Shaping a 64-residue minibinder against a VOC domain

The surface this minibinder covers belongs to a VOC domain-containing protein from Actinomycetes. It is built from several strands, the loops around them and helical turns near the end of the chain. Leucines and aromatic side chains make up much of it, with threonines and aspartates among them.

The target sequence is: MTAFALRPEDFYHTGIIVPDLEAAMARLSALAGYRWITPVSYTLPFRTVSGTREVTSTFVYSLQAPHVELIQAVPGTAWAAAPGNAVHHLGYWCDDLAQSAQLLEDNGFAFEATADTAAPDLALFAYYVDAAGTRIEIVDRALFPDFPAFLQAAAAPEAQ

The starting binder is: MTEEQRKKIKEVAEYLAKKIPDIDYAILLEFWYPYLRDIYKGKIDLTNEEALEAFKEFRDKKLK

In silico complex, binder last:
Amino acid sequence: MTAFALRPEDFYHTGIIVPDLEAAMARLSALAGYRWITPVSYTLPFRTVSGTREVTSTFVYSLQAPHVELIQAVPGTAWAAAPGNAVHHLGYWCDDLAQSAQLLEDNGFAFEATADTAAPDLALFAYYVDAAGTRIEIVDRALFPDFPAFLQAAAAPEAQ
Amino acid sequence: MTEEQRKKIKEVAEYLAKKIPDIDYAILLEFWYPYLRDIYKGKIDLTNEEALEAFKEFRDKKLK
Repeated sequence: MTAFALRPEDFYHTGIIVPDLEAAMARLSALAGYRWITPVSYTLPFRTVSGTREVTSTFVYSLQAPHVELIQAVPGTAWAAAPGNAVHHLGYWCDDLAQSAQLLEDNGFAFEATADTAAPDLALFAYYVDAAGTRIEIVDRALFPDFPAFLQAAAAPEAQ
Repeated sequence: MTEEQRKKIKEVAEYLAKKIPDIDYAILLEFWYPYLRDIYKGKIDLTNEEALEAFKEFRDKKLK
């Protein structure tokens, strides 16, 4: 029986909130050869401790592992860019959001955000932050049941 | 959320991906969130085919 909230092998991405998504993609491609999916934009309600707000989110994932996720900053939300912090969160696959969230809380992490559902329930993903500012995202594996296939289907043409 | 609900969610997701290989992921995400929310709350229990038809209906409305 494992008592750990997370498994290292479930760590699949590092997330960065960026002020200009296209510019960040170009910079990291030039720096390290990252290739990206075509940006995905969607609008959903999200719940934080301060309430629920409808947010339009635009993001990419790198095609290469270990994956980088870039998220267009949305001021006044959980996706606001943090000055001086290039990394926003470490993202882990999760099979049971409620169970993992309880273990995170037991280990000093506090709830920050999830897709809208009745408190205290979680949906799709959740961000948890400890006193030092370490942010963990747990992502329900059901959201991307075949993540490599999603990346291939969403991949941008490599014409450039 | 129960283990049975989690297994159902995975099965539906795999079924949708198989039946619509060129699926628009922005539209899928907007459909998927309310679907998962209702599953978490125990409000729905659709078969794979019912979920596929619900997604197609959502997509068709969105594209109008």

All structures and outcomes here are computed rather than measured, and each shift in binding reflects how a structure prediction model scores that variant's interface. Each variant makes one change to the baseline, meaning the best design so far. At the outset, the model cannot place the binder on the target with confidence.

The first variant changes L to E at position 29, in the binder's second helix, and is predicted to impair binding. The binder's placement is uncertain with either residue, so there are no reliable contacts to compare. Trading a hydrophobic side chain for a charged one could be costly against so greasy a surface, though that is only an inference. The baseline keeps L29.

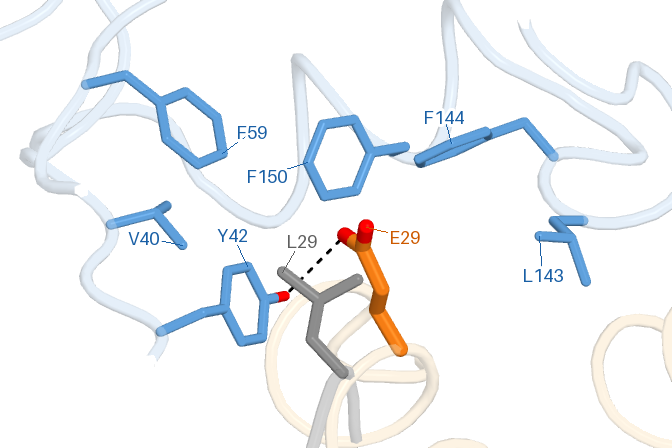
L to E at position 29 near target V40, Y42, F59, L143, F144 and F150, with the old side chain gray, the new one orange and the target's residues blue. Each close-up shows one of several predicted models, with close polar atoms joined by dashes; only those that persist from model to model count as bonds in the text.

Changing L to I at position 36, further along that helix, leaves predicted binding about the same. Isoleucine is as large and as hydrophobic as leucine but branches closer to the backbone. Neither version settles convincingly on the target, so the comparison says little about this position, and the change is not kept.

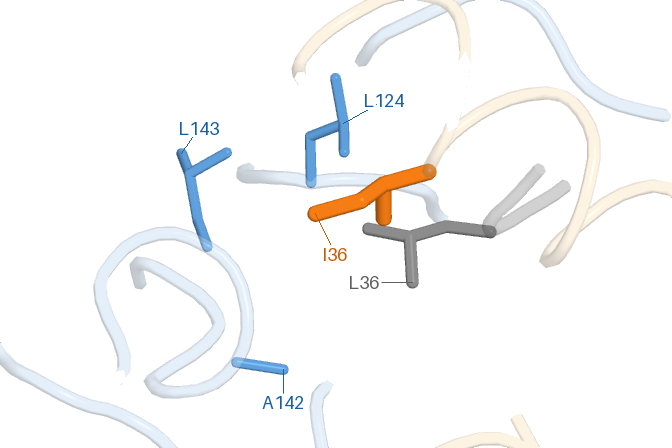
L to I at position 36, with target L124, A142 and L143.

With Y to K at position 40, also in the second helix, the variant is superior by the score. The tyrosine version has no dependable placement, whereas the lysine version docks, with K40 hydrogen bonding to the backbone of target L122. A long, flexible side chain ending in an amine is well suited to reaching a carbonyl in a loop, which may help fix the binder in place. This variant becomes the baseline.

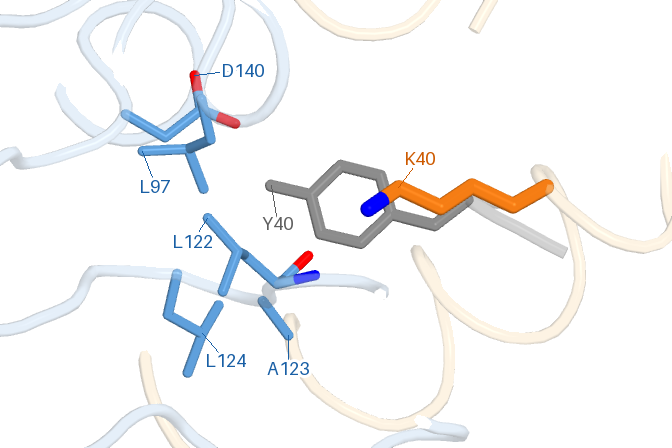
Y to K at position 40, with target L97, L122, A123, L124 and D140.

In the first helix, E to K at position 14 is predicted to make the binder hold more weakly. The glutamate grazes target P145, while the lysine makes no lasting contact, and binder L36 also loses its contact with target L143. The charge reversal may disturb how the helices sit, but such a light original contact does not establish a cause. E14 stays.

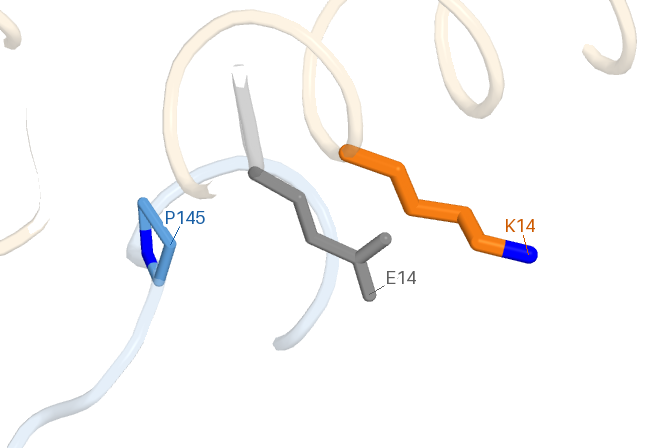
E to K at position 14, with target P145.

A change of L to F at position 28, in the second helix, is inferior by the score. The leucine only brushes target L143, yet with phenylalanine the model is no longer sure where the binder belongs. A rigid ring may fit poorly in the space available, either against the target or within the binder itself. The leucine is retained.

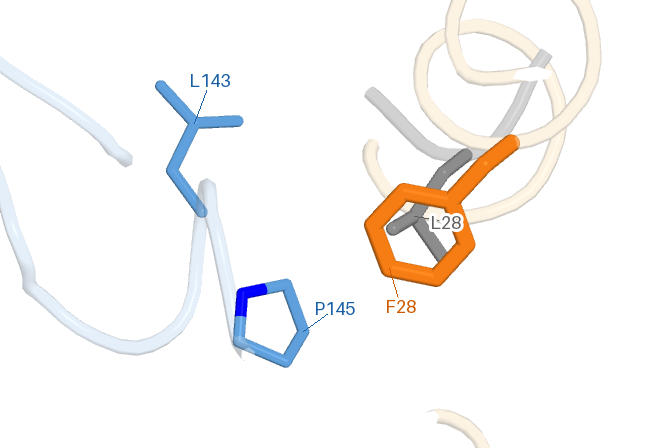
L to F at position 28, with target L143 and P145.

Next comes I to Y at position 9, in the first helix, with essentially no effect on predicted binding. The isoleucine lightly touches target L143, and the larger tyrosine rests against target A142. Binder A13 also gains contact with A142, and binder L29 moves from target F144 to L143. Meanwhile binder W32 loses both its packing against target L143 and its hydrogen bond to that residue's backbone. The gains and losses appear to cancel, and the baseline is unchanged.

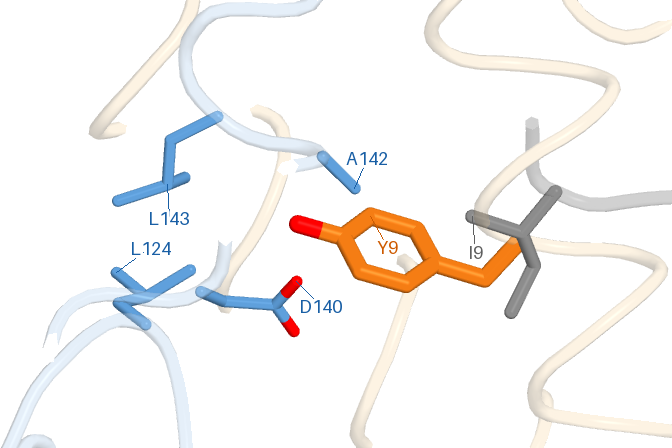
I to Y at position 9, with target L124, D140, A142 and L143.

Changing A to S at position 26, early in the second helix, is predicted to impair binding. The alanine skims target V40, S41 and Y42, while the serine hydrogen bonds to the backbone of S41, and the binder shifts. Binder L29 gains contacts with target F59 and L143, but binder L36 leaves L143, and the hydrogen bond from binder W32 moves from the backbone of target L143 to that of A142. The added bond may not be worth the rearrangement that comes with it. A26 remains.

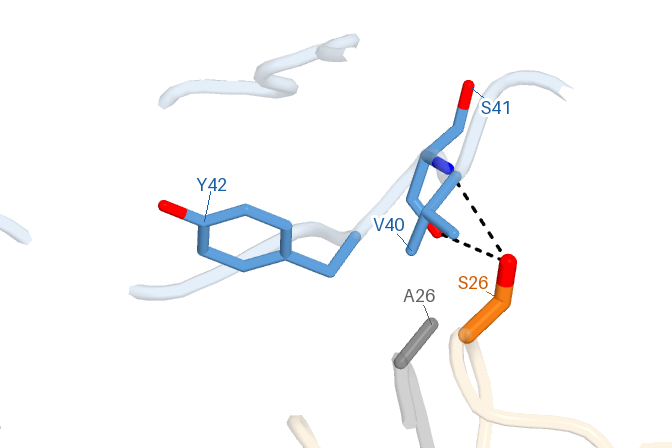
A to S at position 26, with target V40, S41 and Y42.

At the same site, A to M at position 26 is far inferior by the score. The alanine's light contact with the target strand gives way to a complex the model cannot place reliably. Since both serine and methionine fare worse, and the bulkier one much worse, this spot probably leaves little room beyond a methyl group. Alanine stays again.

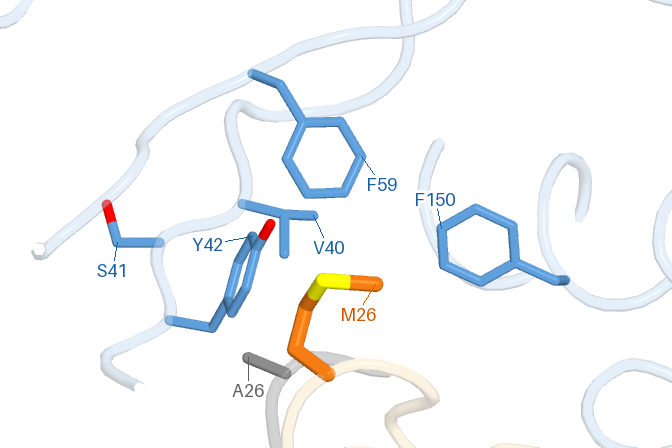
A to M at position 26, laid onto the earlier design's pose, with target V40, S41, Y42, F59 and F150.

One residue earlier, Y to F at position 25 is predicted to improve binding. The tyrosine lies against target F144 and F150, whereas the phenylalanine contacts target V40, F59, F144 and F147. Binder I23 and L28 now meet target F150, and binder L29 reaches target F59, although binder L36 loses its packing with target L143. A hydroxyl is costly to bury without a partner, so removing it plausibly lets the ring settle into this hydrophobic cluster. F25 joins K40 in the baseline.

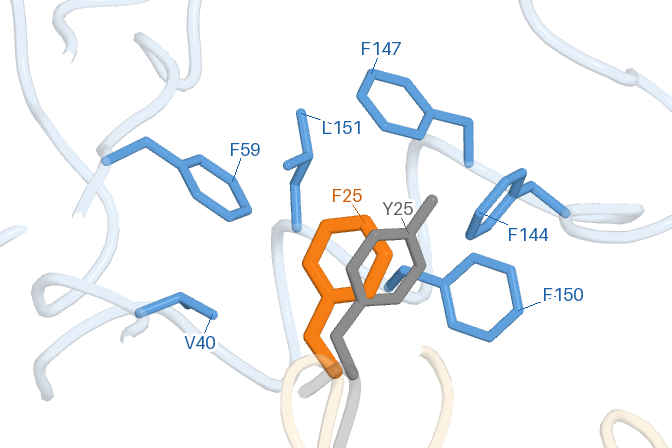
Y to F at position 25, with target V40, F59, F144, F147, F150 and L151.

The variant with L to H at position 36 is predicted to bind much more weakly. Leucine sits loosely by target T117, A123, L124 and L143, and histidine just as loosely by A123, L124 and D140. Elsewhere, binder A13 loses target L143, binder R37 loses target T117, and binder F25 trades target F147 for F150. Given the earlier neutral result with isoleucine, the position may prefer an aliphatic side chain to a polar ring. L36 is kept.

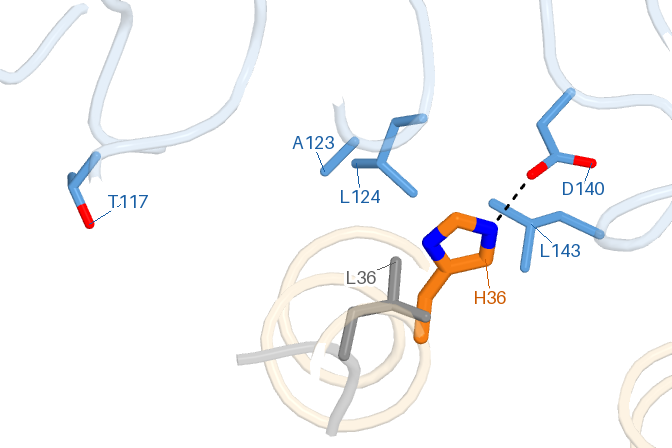
L to H at position 36, with target T117, A123, L124, D140 and L143.

Changing W to L at position 32, in the middle of the second helix, is predicted to impair binding severely. The tryptophan nestles against target L124 and L143 and hydrogen bonds to the L143 backbone. With leucine, the binder has no trustworthy placement. Leucine has neither the broad ring nor its NH donor, and this variant cannot tell us which loss matters more. The baseline holds on to W32.

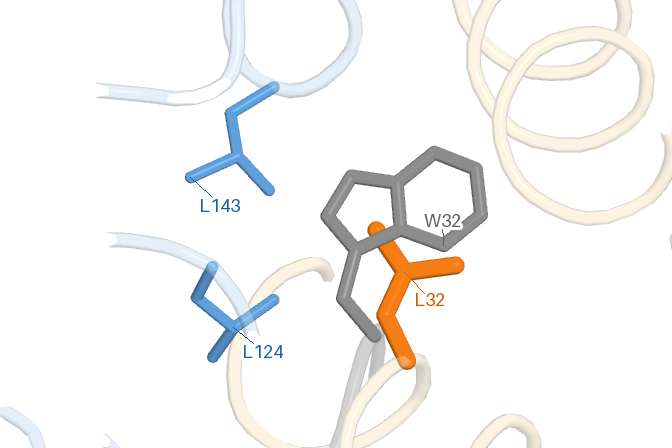
W to L at position 32, with target L124 and L143.

For E to Y at position 30, on the same helix, the result is far inferior by the score. The glutamate lies along target Y42 and hydrogen bonds to the backbone of target T43, while the tyrosine leaves the docking uncertain. A carboxylate on a flexible stem can accept a bond from a strand's backbone NH, and a bulky ring probably cannot reproduce that geometry. E30 is retained.

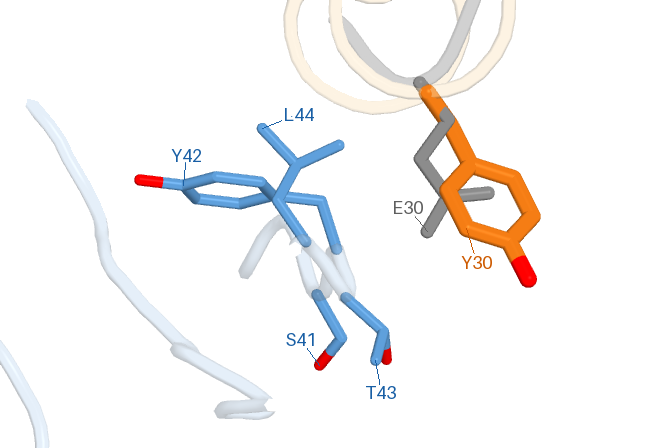
E to Y at position 30, laid onto the earlier design's pose, with target S41, Y42, T43 and L44.

In the loop between the first two helices, P to S at position 21 is predicted to weaken binding greatly. The proline makes only glancing contact with target A153, yet the serine version cannot be docked with confidence. So slight a contact does not explain the result. Proline restricts the backbone and may hold the loop in a shape that positions the helices. It stays.

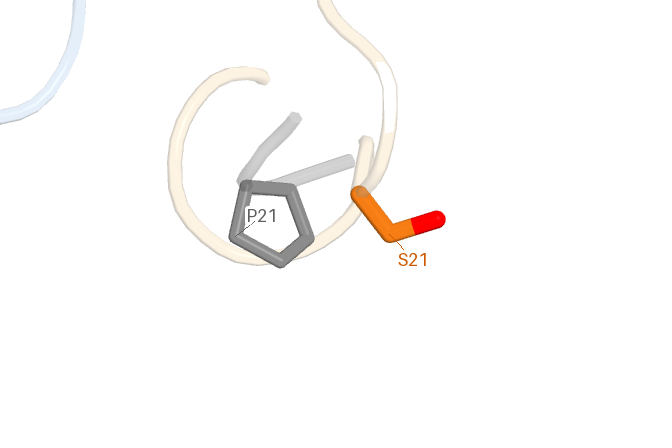
P to S at position 21, with no target residue close enough to be drawn.

The change of P to V at position 34, inside the second helix, is far superior by the score. Neither residue keeps up any contact with the target. The gains are elsewhere: binder F25 reaches target I37, binder E30 meets target L44, and binder K40 forms a salt bridge with target D121. Proline lacks the backbone NH that a regular helix needs, so valine may let this helix present its side chains better at both ends. V34 is carried into the baseline.

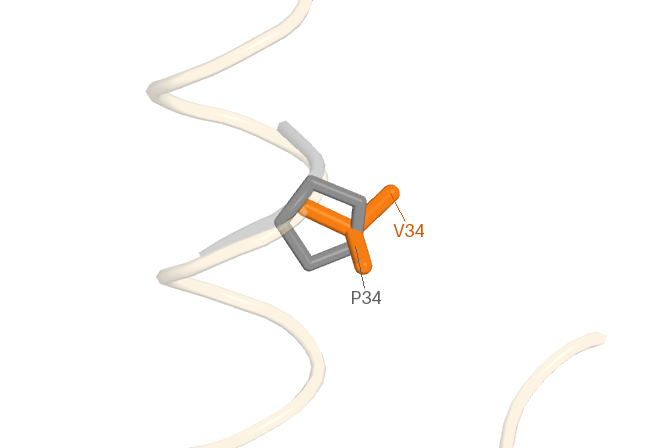
P to V at position 34, with no target residue close enough to be drawn.

Next door, Y to L at position 33 is predicted to impair binding sharply. The tyrosine spans target L44, P45, D116 and T117 and hydrogen bonds to the D116 backbone. Leucine contacts target L44 and L124 but makes no such bond, and the salt bridge between binder K40 and target D121 disappears. This partly polar site seems to need tyrosine's reach and hydroxyl, in contrast to the hydrophobic site around binder position 25. Y33 remains.

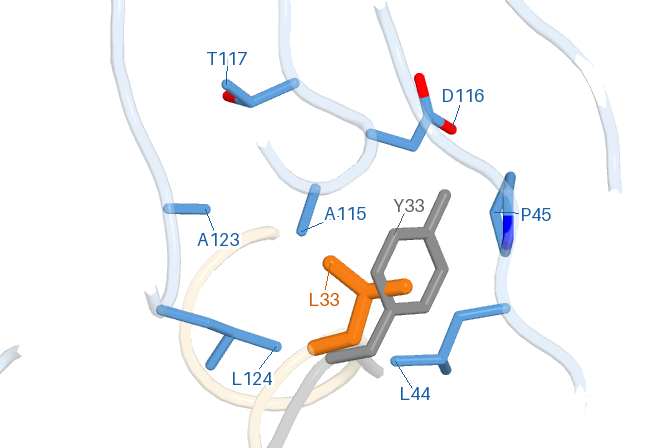
Y to L at position 33, with target L44, P45, A115, D116, T117, A123 and L124.

Back in the loop, I to K at position 20 gives a variant predicted to bind more weakly. Neither side chain has a persistent contact with the target, and binder A26 even gains one with target Y42, so the contacts do not account for the decline. The isoleucine may support the binder's own fold in a way that a charged residue cannot. The change is dropped.

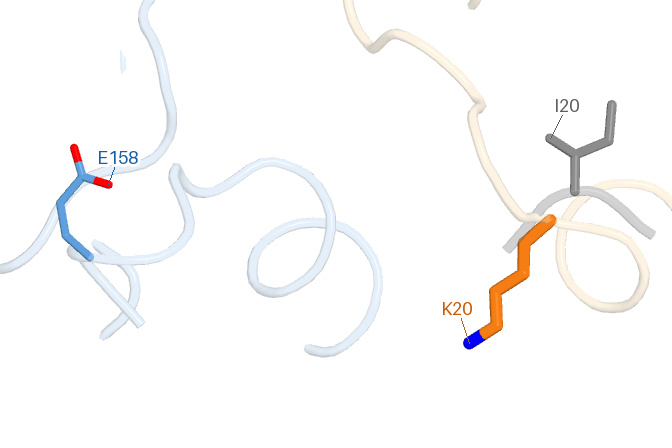
I to K at position 20, with target E158.

Changing D to Y at position 22, in the same loop, is inferior by the score. The aspartate just reaches target A153, while the tyrosine finds no steady partner, although binder L36 gains contact with target L124. Aspartate often stabilizes turns, which could matter here, but the contacts leave the cause open. D22 stays.

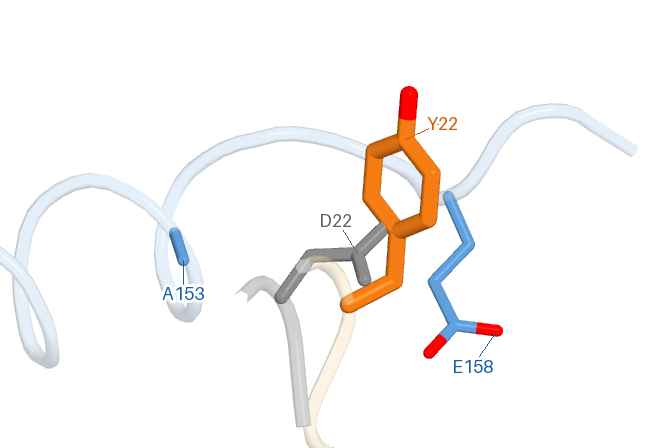
D to Y at position 22, with target A153 and E158.

The best design overall carries Y to K at position 40, Y to F at position 25 and P to V at position 34. It is far superior to the start by the score, and its predicted interface is confident.

Its sequence is: MTEEQRKKIKEVAEYLAKKIPDIDFAILLEFWYVYLRDIKKGKIDLTNEEALEAFKEFRDKKLK

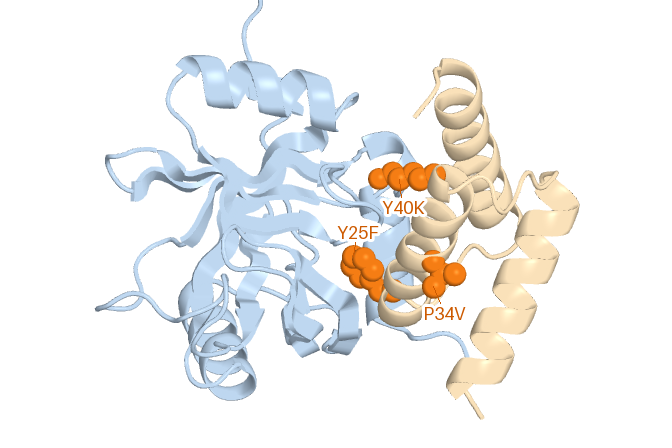
The whole final complex, with the target pale blue, the binder pale orange and the side chains that differ from the start as orange spheres.

For this target, the predictions favor a binder whose second helix carries most of the interface, with hydrophobic side chains at its beginning. Phenylalanine at position 25 sits among target I37, V40, F59, F144 and F150, supported by binder I23, L28 and L29. Further along, the favored residues combine packing with a bond to the target's backbone: glutamate at 30 to T43, tryptophan at 32 to L143 and tyrosine at 33 to D116. Lysine at 40 pairs with target D121 and bonds to T117 and the L122 backbone, while binder R37 rests on T117. From the first helix, R6 forms a salt bridge with target D140 and bonds to the D95 backbone, and K10, A13 and E14 cover target A142, L143 and P145, though of these binder positions only 14 is tested.

The predictions also favor a small alanine at binder position 26, an aliphatic residue at 36, valine over proline at 34, and the original I20, P21 and D22 in the loop. They argue against added bulk at 26, 28 or 30, a negative charge at 29, lysine at 14, a hydroxyl on the ring at 25, and leucine in place of the aromatic rings at 32 and 33.